Target, a Roadblock/LAMTOR2 domain-containing protein from Oomycota: METAAEMSPILQEKLNDVLSRYDALEAILVCTSEGVPLLKVSAEEKSELSYEYTETVLPTVFAGAAEQVGKLKFGAVQSVTAFFDDVVLIHINHAPLVITLVAPNSPHTGALHALASELRPALTPLKKCVESADVH

Starting design, a 68-residue minibinder: SNDPNIITAIFPLPLGSVTLEFDKDKDKIISAVVRDKNGKVDPKKDVKITDDVMNAVLKLMLGLKALQ

This is the structural model for those sequences.
Amino acid sequence: METAAEMSPILQEKLNDVLSRYDALEAILVCTSEGVPLLKVSAEEKSELSYEYTETVLPTVFAGAAEQVGKLKFGAVQSVTAFFDDVVLIHINHAPLVITLVAPNSPHTGALHALASELRPALTPLKKCVESADVH
Amino acid sequence: SNDPNIITAIFPLPLGSVTLEFDKDKDKIISAVVRDKNGKVDPKKDVKITDDVMNAVLKLMLGLKALQ
Repeated sequence: METAAEMSPILQEKLNDVLSRYDALEAILVCTSEGVPLLKVSAEEKSELSYEYTETVLPTVFAGAAEQVGKLKFGAVQSVTAFFDDVVLIHINHAPLVITLVAPNSPHTGALHALASELRPALTPLKKCVESADVH
Repeated sequence: SNDPNIITAIFPLPLGSVTLEFDKDKDKIISAVVRDKNGKVDPKKDVKITDDVMNAVLKLMLGLKALQ
């Protein structure tokens, strides 16, 4: 893997494989903490407007909230789970990446947290590409 | 909470958690609770939820509201 463009098809296939193993998981979104969308996989076609907002605005506000909560001296925030309506969003920190999981609100939310230990290593090559571009 | 007007955000921490609840009609955070690793509410104190934390979480909550 040398560039984000060369990695994207391979990473999308990997993320689709994860999506297919977890019936409740509706989408995996990957962006930067500054709101630059990088990858998206979803189980069903959804409004592009919904995922666009989730890919751009929410990651920046998630990153800001996690940074401030991390100052409470109980350790670094690694994820945030938000429950609203019939939806659960899980934002997973892998700075400078933010990984967002979209699922229905269900008893299986605990199983979705285990995905962080799988997704972070899978996305580390992309993280390194983004870090190289940011440094110049 | 089962209240459809409430957005709940949970921030797990190595030594506890922070849970915040937001009322979509009032556009206000109505609850902010710090718990230790045993799930007990931290009755003291050493963890103060500052204005900076509240403002940052408020932005997150407003963003989540706008998603709908």

The site comprised a target strand (Gln78 to Phe84), a neighbouring helical surface (Tyr53 to Leu72) and the connecting loop bearing Phe74. The binder's first strand formed backbone hydrogen bonds with target Thr81 and Phe83, while its helix lay against target residues including Tyr53, Leu58, Val61 and Gln68. All structures and binding effects described here came from computation rather than measurement. Each trial mutated the working design, meaning the best binder up to that point, and was compared with it.

In trial 1, A66I was predicted to be neutral. Ala66 of the binder helix rested against target Tyr53, and the larger isoleucine reached no additional partner. Nearby, binder Gln68 lost its hydrogen bond and packing with target Asp85. The starting design was retained.

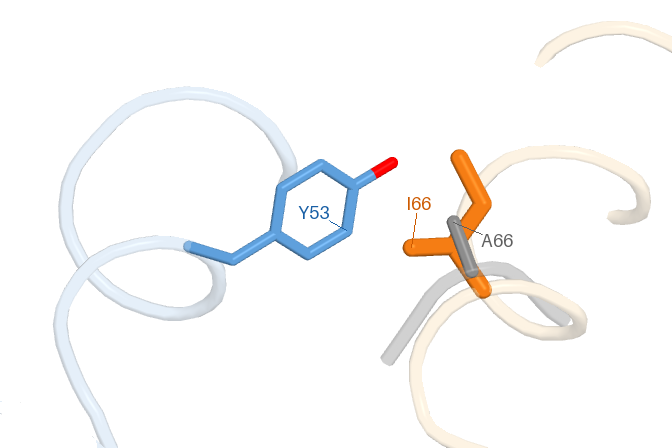
A66I beside target Tyr53, with the old side chain in gray, the new one in orange and the target in blue. Here and below, any dashes link polar atoms that lie close in one sampled model; the text goes by what most predictions agree on, which may be fewer bonds.

Trial 2, F11Y, was far inferior by the score and was discarded. Phe11, on the binder's first strand, had occupied a hydrophobic patch formed by target Ala65, Val69, Val77 and Val80. The variant could not be placed reliably, so its contacts were unknown. A plausible inference was that the patch offered neither room nor a polar partner for the added hydroxyl.

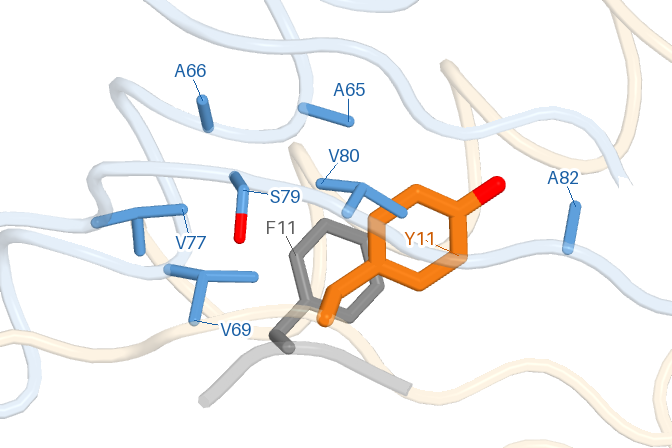
F11Y laid onto the earlier design's pose, among target residues including Ala65, Val69, Val77 and Val80.

L60I/L64F, in trial 3, made the design much less likely to bind, by the model. In the binder helix, Leu60 had contacted target Val61 and Ala65, and Leu64 had contacted target Leu58, Ala82 and Phe84. No dependable binding arrangement emerged for the variant. Either the β-branched isoleucine or the bulky phenylalanine might have disrupted the fit, but their effects could not be separated. Neither was kept.

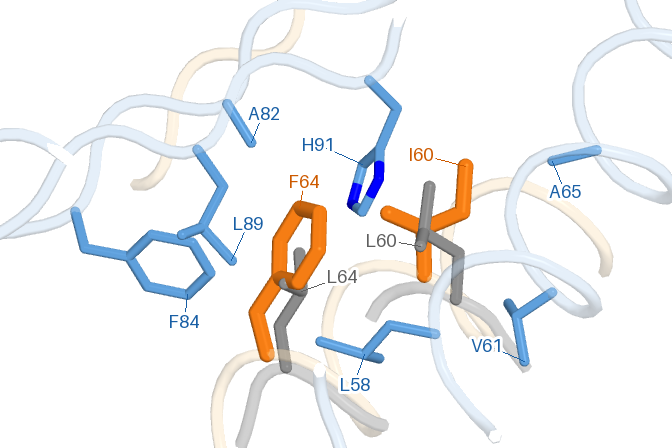
L60I/L64F near target Leu58, Val61, Ala65, Ala82 and Phe84.

In trial 4, L60Y was predicted to be strongly beneficial, and the variant became the working design. Where leucine had reached from the binder helix to target Val61 and Ala65, tyrosine contacted target Leu58, Val61, Phe62, Val80 and His91, and hydrogen-bonded to that histidine. The ring probably filled the space between the target's helix and sheet more completely. Meanwhile, binder Phe11 exchanged target Ala65 for Phe62, and binder Pro12 lost its packing against target Ser79.

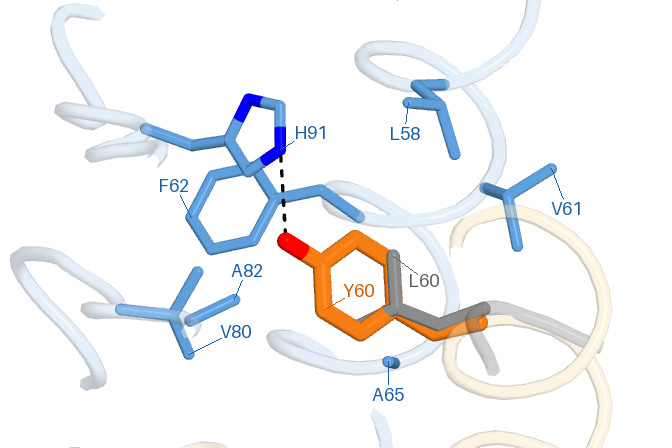
L60Y among target Leu58, Val61, Phe62, Val80 and His91.

Trial 5 introduced P12H, which was expected to help and was carried forward. Proline, on the binder's first strand, had only grazed target Gln78, Ser79 and Val80. Histidine formed backbone hydrogen bonds with target Gln78 and Ser79, lay against Ser79 and His113, and hydrogen-bonded to Thr81. Because proline lacks an amide hydrogen, replacing it likely improved strand pairing, although the new side chain may also have contributed. Binder Phe11 regained target Ala65, and binder Pro14 met target Gln78.

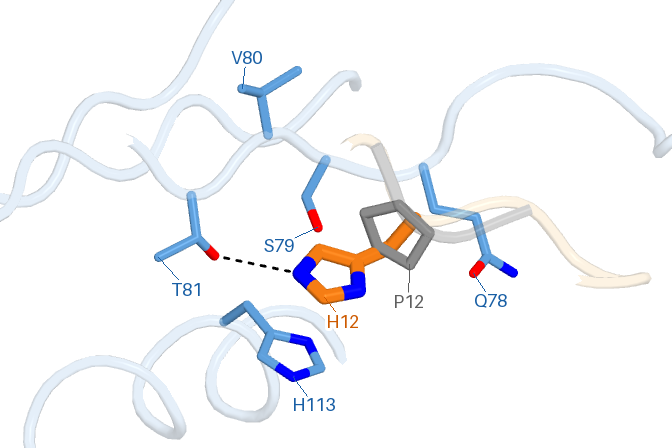
P12H with target Gln78, Ser79, Val80, Thr81 and His113.

G16A, in trial 6, was neither superior nor inferior by the score. The added methyl group on the binder's second strand turned a marginal contact with target Phe74 into packing, apparently too small a gain to matter. Glycine stayed.

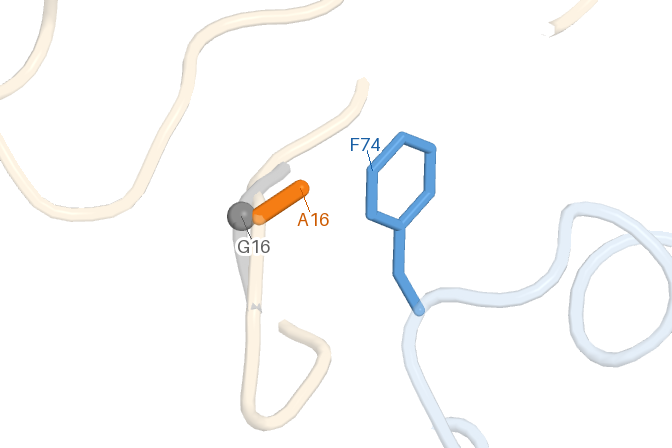
G16A next to target Phe74.

With L20F/D42I in trial 7, the design was more likely to bind, by the model. Neither Leu20, on the binder's second strand, nor Asp42, in a binder loop, had touched the target consistently. Phe20 now reached target Val69, and Ile42 settled against target Phe74. Wider hydrophobic coverage was a reasonable explanation, though neither mutation could be credited alone. Both entered the working design.

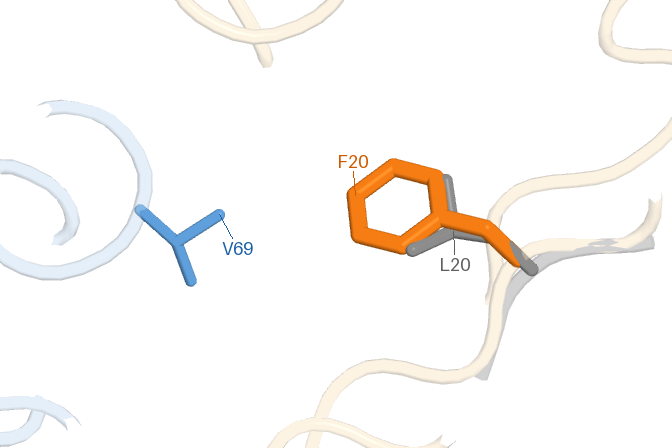
L20F facing target Val69.

Trial 8 combined I10W/L67Y and was predicted to be neutral. On the binder strand, tryptophan preserved the backbone hydrogen bond to target Thr81 and the contact with Phe83, and added packing against Thr81. On the binder helix, tyrosine kept target Tyr53, Leu58 and Phe84 and also reached Leu89. Binder Tyr60 gained target Ala65 as well. These extra contacts brought no evident advantage, and the pair was set aside.

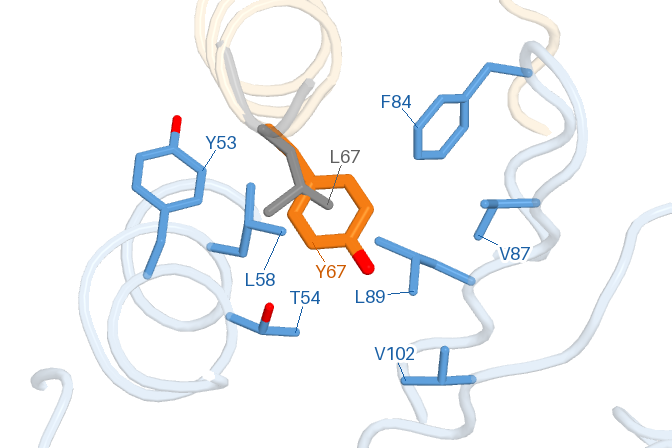
L67Y among target Tyr53, Leu58, Phe84 and Leu89.

In trial 9, K59F/Y60I was expected to hurt and was not adopted. Binder helix position 59 only brushed target Val61 with either side chain. Ile60 contacted target Val61, Phe62 and Ala65, but lacked tyrosine's reach to Val80 and His91 and its hydrogen bond. Elsewhere, binder Ala56 gained target Ala65, and binder Phe20 lost target Val69. Removal of the ring at position 60 seemed the likelier cause, although it was not tested alone.

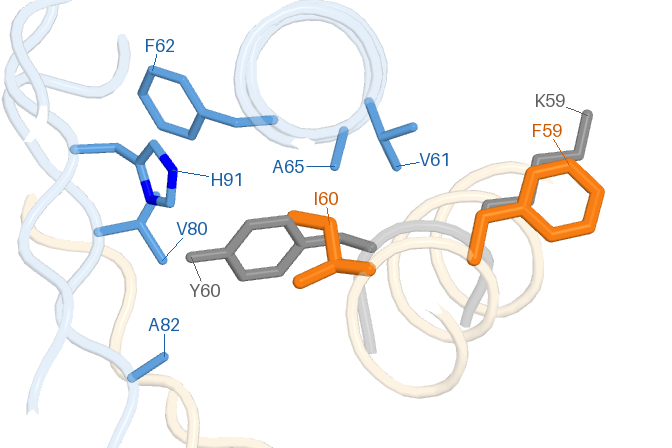
K59F/Y60I with target Val61, Phe62, Ala65, Val80 and His91.

Trial 10, D52L/A56R, left the design about as likely to bind, by the model. On the binder helix, leucine, like aspartate, scarcely met target Gln68. Arginine extended alanine's contact with that glutamine to target Gly64 and Ala65. Binder Phe11 picked up target Phe62 while binder Leu13 lost target Val69, so gains and losses may have balanced. The working design was unchanged.

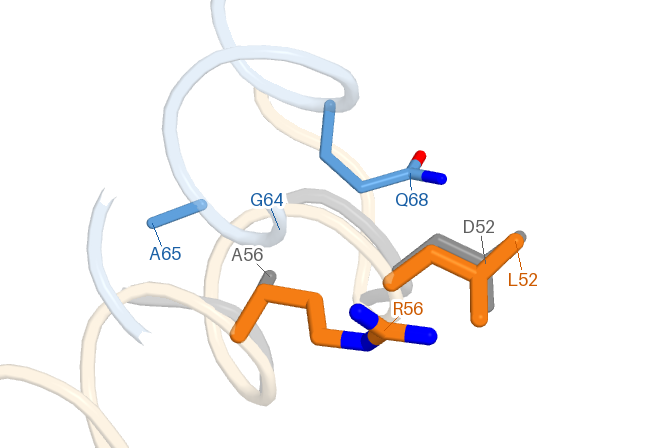
D52L/A56R opposite target Gly64, Ala65 and Gln68.

L67I was expected to make little difference in trial 11 and was not retained. Near the end of the binder helix, isoleucine maintained leucine's contacts with target Tyr53 and Leu58 but gave up Phe84, while binder Ala9 gained target Ala82. Together with trial 8, this suggested that position 67 accepted hydrophobic side chains of several shapes.

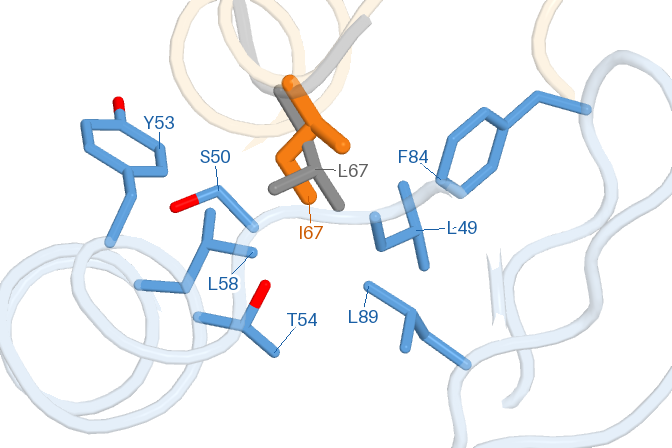
L67I near target Tyr53, Leu58 and Phe84.

Trial 12 tested Q68R, which was equivalent by the score. The binder's terminal glutamine had touched and hydrogen-bonded to target Asp85. Arginine formed salt bridges with target Asp85 and Asp86 and leaned on Phe84. The charges were complementary, but ion pairs at a mobile chain end may barely repay the cost of shedding water. Glutamine remained.

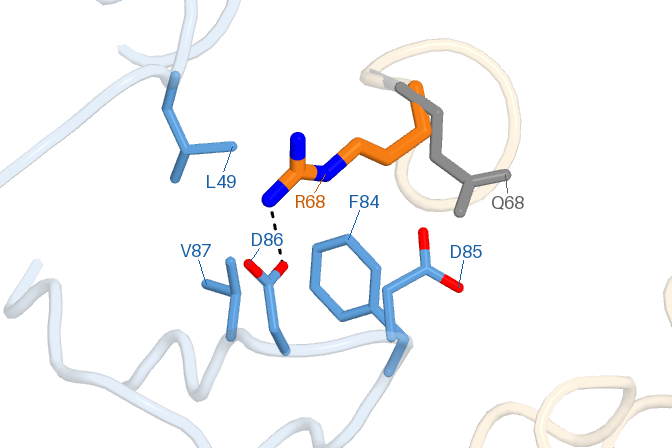
Q68R beside target Phe84, Asp85 and Asp86.

In trial 13, the predicted effect of I10F was neutral, and isoleucine was kept. The backbone hydrogen bond to target Thr81 persisted, whereas packing against target Phe83 disappeared. As with tryptophan earlier, this binder strand position appeared to contribute mainly through its backbone.

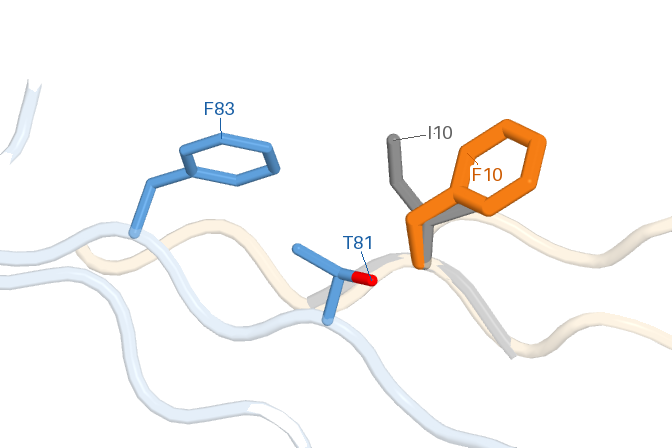
I10F alongside target Thr81 and Phe83.

I7N/I49P, in trial 14, was expected neither to help nor to hurt. Asparagine on the binder's first strand contacted target Phe84 as isoleucine had, and binder loop position 49 stayed at the fringe of target Leu72. Binder Phe11 gained target Phe62, and binder Tyr60 gained target Leu58 and Ala82, without apparent benefit. Both mutated positions seemed peripheral, and neither mutation was carried forward.

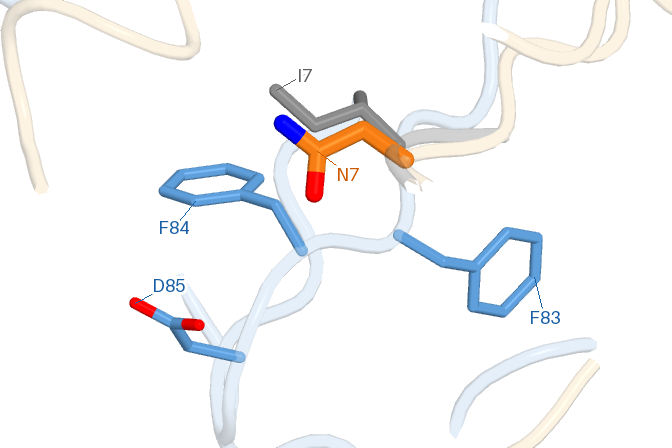
I7N with target Phe83, Phe84 and Asp85.

Trial 15, D52M, was on a par with the working design by the score and did not replace it. Methionine, on the binder helix, lay against target Gln68, which aspartate had hardly reached. Contact with this polar side chain presumably buried little hydrophobic surface.

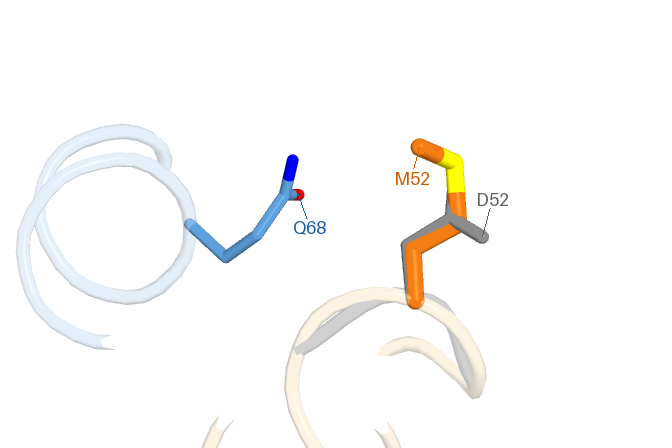
D52M next to target Gln68.

In trial 16, Y60F was predicted to be neutral. Phenylalanine on the binder helix preserved the packing against target Val61, Phe62, Val80 and His91 but lost the hydrogen bond to His91. This implied that the aromatic ring, more than the hydroxyl, accounted for the advantage over leucine, a reading also consistent with the isoleucine variant. Tyrosine was retained.

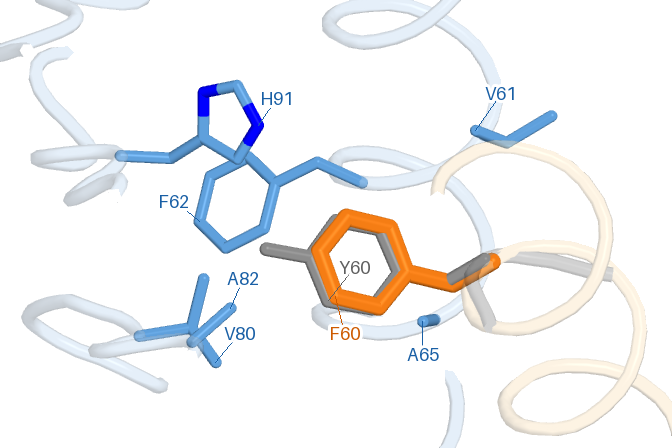
Y60F among target Val61, Phe62, Val80 and His91.

The best design overall came from trial 7 and carried P12H/L20F/D42I/L60Y. It was far superior to the starting design by the score, and its interface was predicted with confidence.

Final design: SNDPNIITAIFHLPLGSVTFEFDKDKDKIISAVVRDKNGKVIPKKDVKITDDVMNAVLKYMLGLKALQ

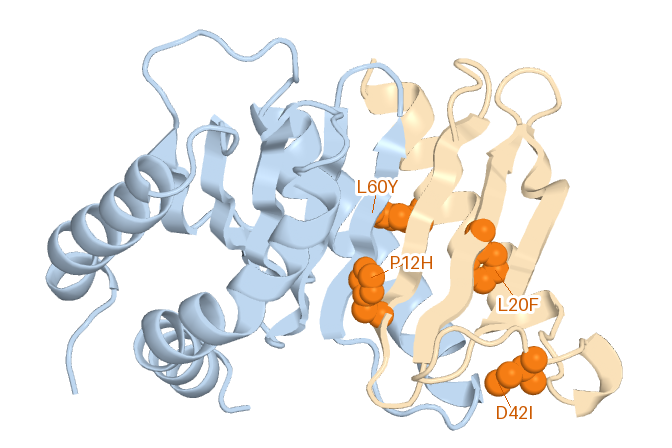
The whole final complex, with the target in pale blue, the binder in pale orange and the side chains that differ from the start as orange spheres.

Taken together, the predictions favored a binder that paired with the target strand and covered the adjacent hydrophobic surface. The clearest preference was for an aromatic ring, tyrosine or phenylalanine, at binder position 60, spanning target Val61, Phe62, Val80 and His91. Binder position 11 favored phenylalanine against target Val69, Val77 and Val80, and position 12 favored histidine over proline, probably in part for its free backbone amide. Binder Phe20 and Ile42 were favored as a pair, against target Val69 and Phe74. Binder Leu64 supplied further hydrophobic packing, although it was never varied alone.

The predictions argued against a hydroxyl on the ring at binder position 11, proline at position 12, and the combinations L60I/L64F and K59F/Y60I, both of which placed isoleucine at position 60. The substitutions tried at binder positions 7, 10, 16, 49, 52, 56 and 66 to 68 were tolerated, but added contacts there, even salt bridges, brought no predicted gain in binding. The modelled gains lay in fuller strand pairing and in well-fitted nonpolar packing between the target's helix, strand and Phe74 loop.